The target was a NUDIX hydrolase from Bacillales, or possibly one domain of it. Enzymes of this family typically cleave nucleoside diphosphates linked to other groups.

Target sequence: MERLKNRRREFSATVYVLSESRDSLMFVRRRKPPFIGSFLPPGGHLDENETPDEAALREVLEETGYPIKLLSAAQHEPLEDVVTALAAPLAIQLEPIDDEHDHIDFIYLGQVTGDSVELSEEEEGGVWLTVEQLDEQPMPESVRAAAKRILAGALNNY

Its site combined an exposed strand edge, running from Leu90 to Glu95, with a nonpolar surface that included Phe11, Pro52, Ile92 and Phe106. Arg3, Leu4 and Arg9 lay along one flank. The starting design, a 66-residue minibinder, paired its second strand with that edge and laid two helices beside it.

Starting binder: GVYPDEDGDTITLWYDPDDDDEELSEDVEDAFEYILENAEDADGNNPRVLATIRNFMRYAIEARRR

All structures and outcomes here were computed by prediction, and none was measured. Each step made one or more swaps in the incumbent, the best design up to that point, and was compared with it.

## Step 1: D9W/Y34F

The binder's Asp9 rested on the target's Pro96, and Tyr34, in its first helix, lay against the target's Met1, Arg3, Leu4 and Leu94. The pair of swaps was expected to hurt binding and was dropped. No reliable pose emerged, so the bulky tryptophan and the missing hydroxyl both remained possible causes.

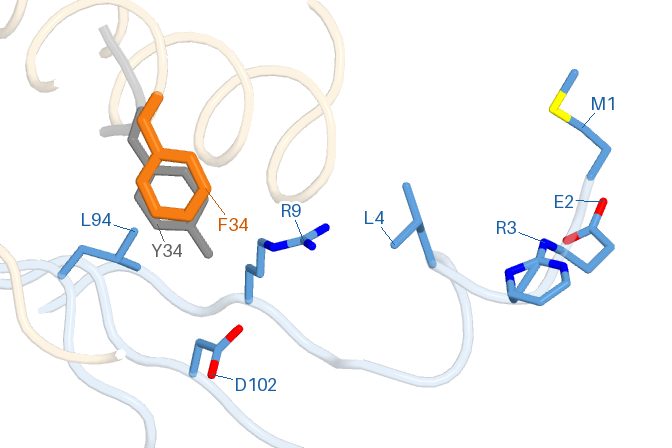
Y34F near the target's Arg3, Leu4 and Leu94, with the old side chain gray, the new one orange and target residues blue. These views use one predicted model apiece and draw its polar contacts as dashes; the description keeps to bonds found in a majority of the models.

## Step 2: E37D/V49I

The binder's Glu37 formed a salt bridge with the target's Arg3, while Val49, in the second helix, touched the target's Phe11, Pro52 and Phe106. Computed binding held level, and the incumbent stayed. The shorter aspartate lost the bridge, and isoleucine traded Pro52 for Leu46. Either both changes mattered little or they offset each other.

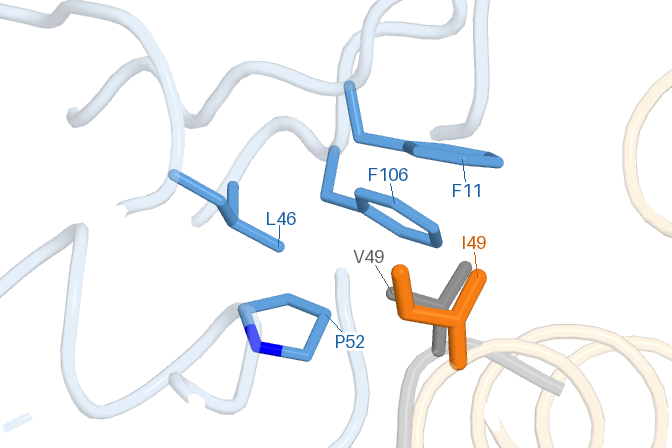
V49I among the target's Phe11, Leu46, Pro52 and Phe106.

## Step 3: A39L/P47L/F56L

On the target, the binder's Ala39 touched Phe11, Pro47 grazed Val82, and Phe56 covered Pro89, Ala91 and Ile92. The variant scored far below the incumbent and was discarded. It could not be placed with confidence. Crowding at position 39, an altered helix start at 47 or the loss of the ring at 56 might each have contributed.

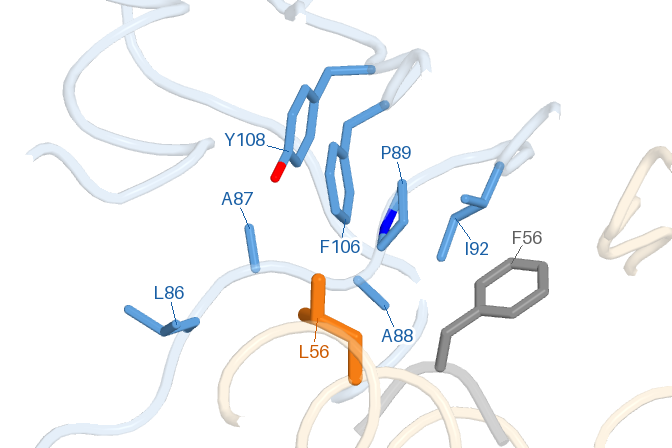
F56L beside the target's Pro89, Ile92 and Phe106.

## Step 4: P17L/P47A/R58D

The binder's Pro17 lay against the target's Leu155 and Tyr158, Pro47 skimmed the target's Val82, and Arg58 leaned on the target's Leu79. Predicted binding was about the same, so nothing was kept. The pose shifted, leaving Leu17 just within reach of the target's Arg149 and Ala47 without a steady partner. Asp58 still met Leu79, suggesting that this contact needed no positive charge.

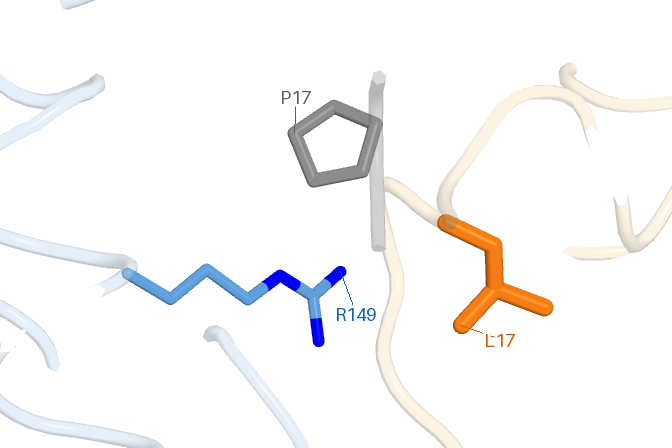
P17L near the target's Arg149, with the old binder laid onto the new pose.

## Step 5: R54A

Arg54, in the binder's second helix, only brushed the target's Leu79. Shortening it left computed binding essentially unchanged, and the incumbent stood. Alanine made no lasting contact, so the arginine had probably contributed little.

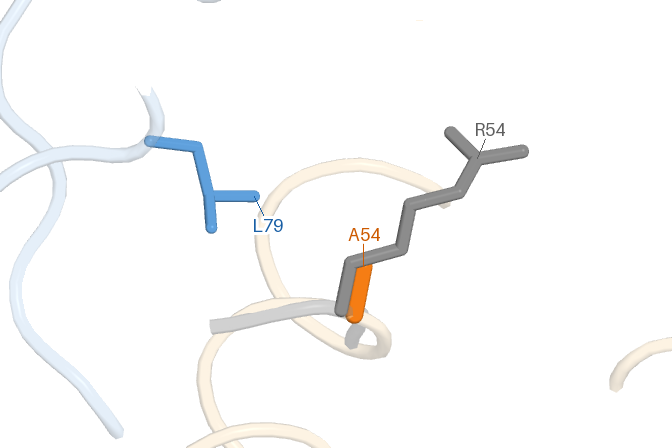
R54A next to the target's Leu79.

## Step 6: I11V/A51M/R58V

The binder's Ile11 shared a backbone hydrogen bond with the target's Leu94, while Ala51 grazed the target's Val83 and Arg58 rested on its Leu79. The variant scored on a par with the incumbent and was set aside. Valine preserved the strand pairing, as a backbone interaction would allow. Met51 reached the target's Leu86 while Val58 loosened its contact with Leu79, for no net gain.

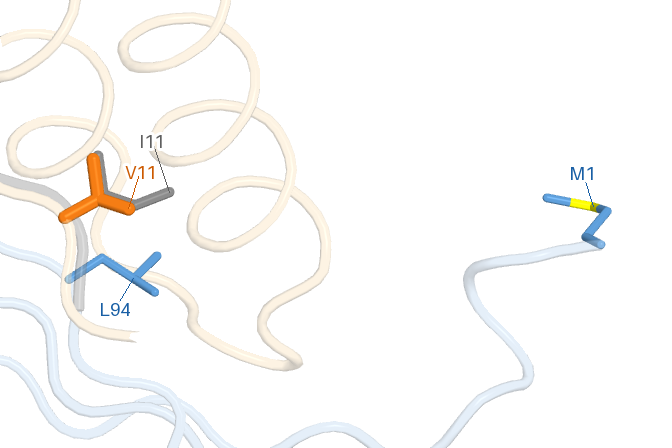
I11V beside the target's Met1 and Leu94.

## Step 7: Y34F/F56L

These swaps revisited the binder's Tyr34, by the target's Leu4 and Leu94, and Phe56, over the target's Pro89 and Ile92. The result was a poorer predicted binder, with no dependable pose, and was rejected. Each swap had now appeared in two unfavorable combinations, but never alone, so neither could be singled out.

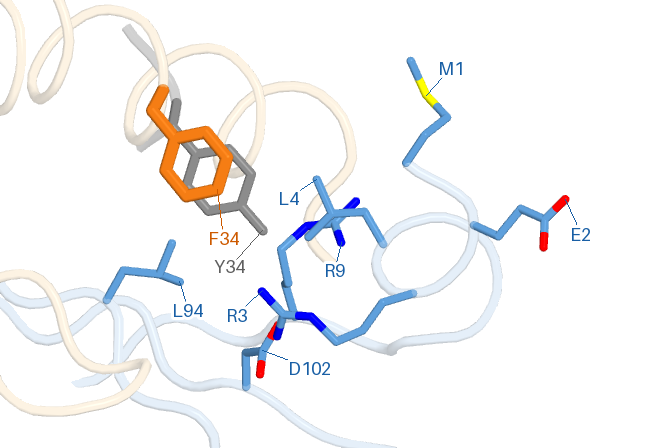
Y34F among the target's Met1, Arg3, Leu4 and Leu94.

## Step 8: D18E/A31V

The binder's Asp18 lightly touched the target's Ala154 and Asn157, and Ala31 just reached the target's Met1. The swaps were expected neither to help nor to hurt and were not retained. Glu18 skimmed Ala154 and Val31 skimmed the target's Leu94. Both apparently remained too peripheral to matter much.

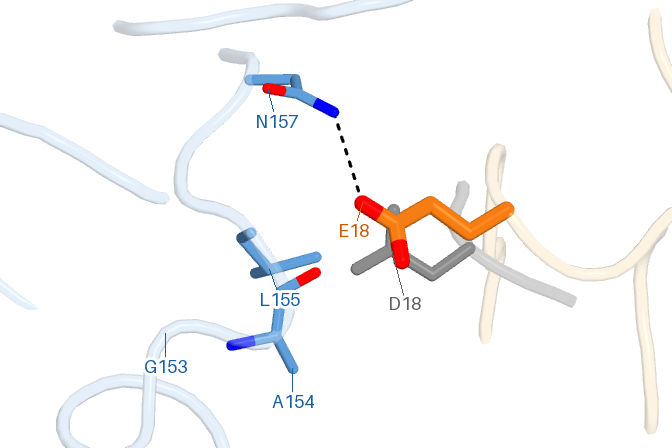
D18E near the target's Ala154 and Asn157.

## Step 9: N38A

Asn38, in the binder's first helix, lay against the target's Arg9 and formed a hydrogen bond with it. The alanine variant was predicted to bind more tightly and became the incumbent. Ala38 gave up that bond, stayed against Arg9 and gained the target's Leu94. A small, helix-favoring methyl group probably suited this partly nonpolar spot better than an amide, which is costly to strip of water.

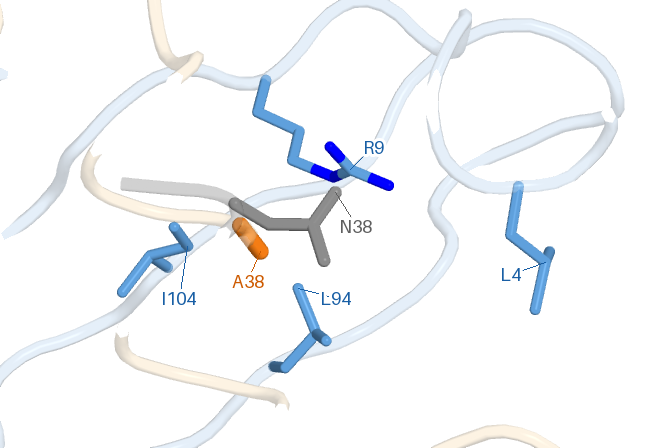
N38A among the target's Leu4, Arg9, Leu94 and Ile104.

## Step 10: D5E/N45A

The binder's Asp5 had no steady partner on the target, and Asn45, in the loop between the helices, grazed the target's Phe11. Computed binding went up, and both swaps were carried forward. Glu5 remained unengaged, whereas Ala45 settled against Phe11. That nonpolar contact was a plausible cause, although the swaps were not tested separately. The gain came despite a lost salt bridge between the binder's Asp16 and the target's Arg149.

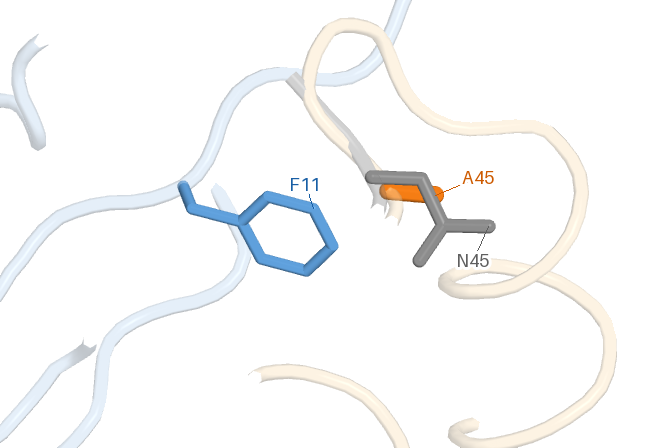
N45A beside the target's Phe11.

## Step 11: V28T/E29L/N46Q

The binder's Val28 and Glu29 made no consistent target contact, while Asn46 brushed the target's Asn49 and Glu50. This variant scored above the incumbent and replaced it. The swapped residues gained no partners, so their own contacts did not explain the result. Elsewhere, the binder's Ala38 gained contact with the target's Leu4 and a backbone hydrogen bond to its Arg9, while Ala45 left Phe11. The first helix may have seated differently.

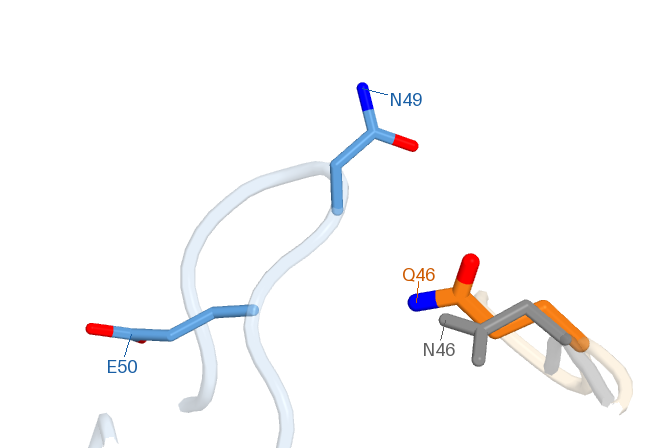
N46Q near the target's Asn49 and Glu50.

## Step 12: Y15F/M57V

The binder's Tyr15 touched the target's Ala73 and paired through its backbone with the target's Leu90, while Met57 had no regular contact. Computed binding hardly moved, and the incumbent remained. Phe15 kept both interactions and Val57 stayed unengaged, suggesting that the hydroxyl at 15 was dispensable.

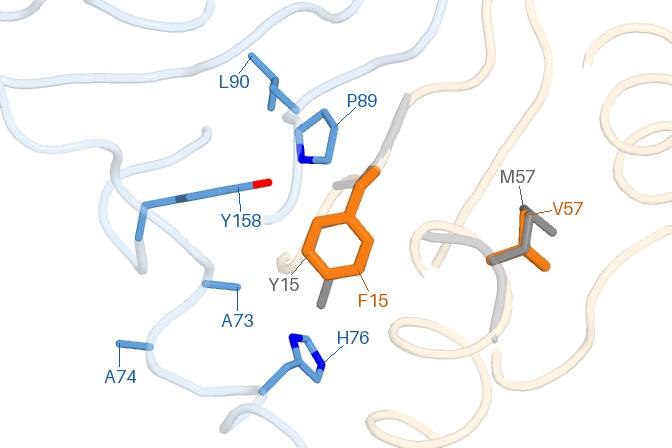
Y15F/M57V with the target's Ala73, Pro89 and Leu90.

## Step 13: V2L/Y34E

The binder's Val2 had no stable partner, whereas Tyr34 now formed a hydrogen bond with the target's Arg3 and lay on its Leu4 and Leu94. The variant was a comparable predicted binder and was not adopted. Leu2 remained free, and Glu34 only grazed Leu94. The ring was therefore not essential in this design. A negative charge near the target's arginines may have compensated, though no salt bridge appeared there.

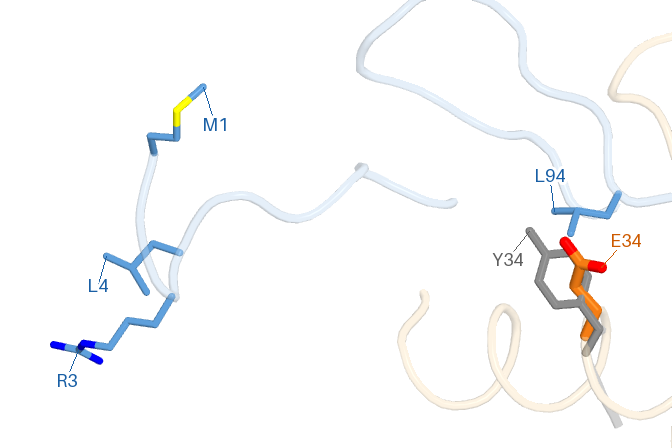
Y34E near the target's Arg3, Leu4 and Leu94.

## Step 14: R48Y/F56Y/Y59R

These second-helix swaps replaced Arg48, against the target's Thr51; Phe56, over its Pro89, Ala91 and Ile92; and Tyr59, on its Ala74. Computed binding went down, so the incumbent was kept. Tyr48 spread onto the target's Asn49 and Glu50, Tyr56 exchanged Ala91 for a hydrogen bond to the backbone of the target's Leu90, and Arg59 lost contact. Burying a hydroxyl at 56 or removing the ring at 59 may have outweighed the additions.

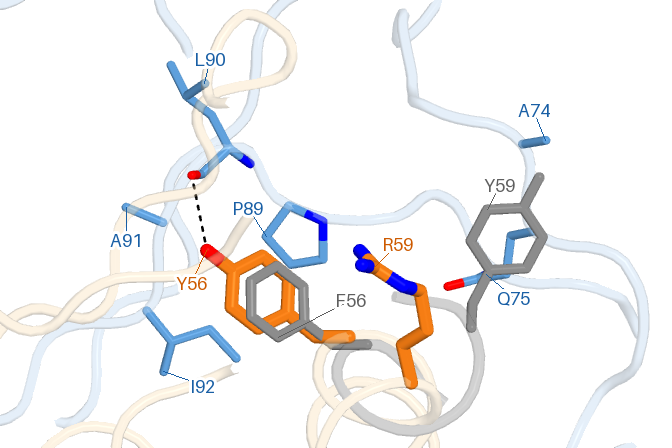
F56Y/Y59R beside the target's Ala74, Pro89, Leu90 and Ile92.

## Step 15: D9N/L13K/Q46L

On the target, the binder's Asp9 touched Arg3 and Pro96, Leu13 paired through its backbone with Ile92, and Gln46 skimmed Asn49 and Glu50. The variant was predicted to bind far more weakly and was abandoned. In a shifted pose, Asn9 kept only Pro96 and Leu46 met Asn49. Lys13 lost its strand pairing, as did the binder's Ile11. A charge beside the nonpolar Ile92 was a likely disruptor, though it was not tested alone.

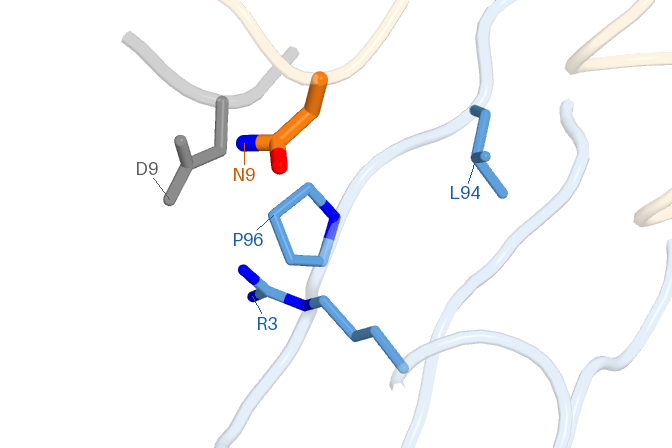
D9N near the target's Arg3, Leu94 and Pro96.

## Step 16: E5D/Y34Q/A42G

The binder's Glu5 lacked a steady partner. Tyr34 engaged the target's Arg3, Leu4 and Leu94, and Ala42 rested on its Arg9 and Phe11. The combination scored below the incumbent and was not kept. Asp5 stayed unengaged, while Gln34 and Gly42 made only faint contacts. Since Glu34 had shed similar contacts without penalty, the cause may have been glutamine's lack of charge or glycine's flexibility and missing methyl group.

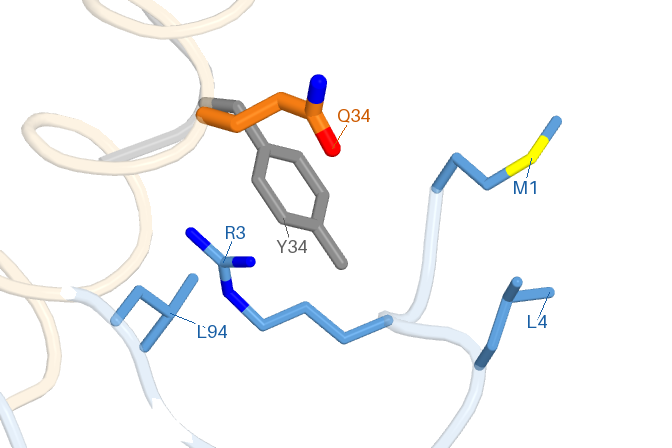
Y34Q near the target's Arg3, Leu4 and Leu94.

## The resulting design

The best design overall came from step 11 and carried D5E/V28T/E29L/N38A/N45A/N46Q. It was a far better predicted binder than the start, with a confidently modelled interface.

Final binder: GVYPEEDGDTITLWYDPDDDDEELSEDTLDAFEYILEAAEDADGAQPRVLATIRNFMRYAIEARRR

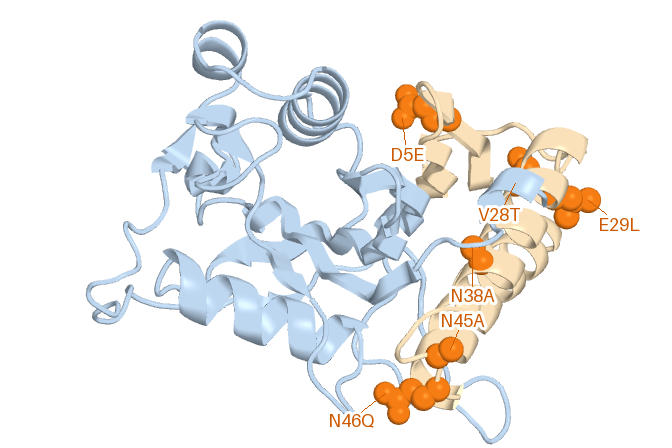
The final complex, with the target pale blue, the binder pale orange and side chains that differ from the start shown as orange spheres.

The predictions favor a binder whose residues 11, 13 and 15 pair through the backbone with the target's Leu94, Ile92 and Leu90, with leucine at 13 and an aromatic ring at 15. They also favor a nonpolar second-helix face: Val49 or isoleucine, Thr52 and Ile53 around the target's Phe106, and Phe56 over its Pro89, Ala91 and Ile92.

Beside the target's Arg9 and Phe11, small nonpolar side chains are preferred. Alanine at binder position 38 has the clearest support, while the alanines at 39, 42 and 45 were tested only in combinations. In the final model, the binder's Asp41 and Asp43 added salt bridges to the target's Arg9 and Arg8. Position 34 accepted tyrosine or glutamate, and 54 and 58 were tolerant.

The predictions argue against lysine at binder position 13, replacing Phe56, enlarging Ala39, and removing the side chain at 42 or the ring at 59. Phenylalanine or glutamine at 34 and replacements for Asp9 also appeared only in poorer predicted binders. All these cautions rest on combined swaps, so none is established individually.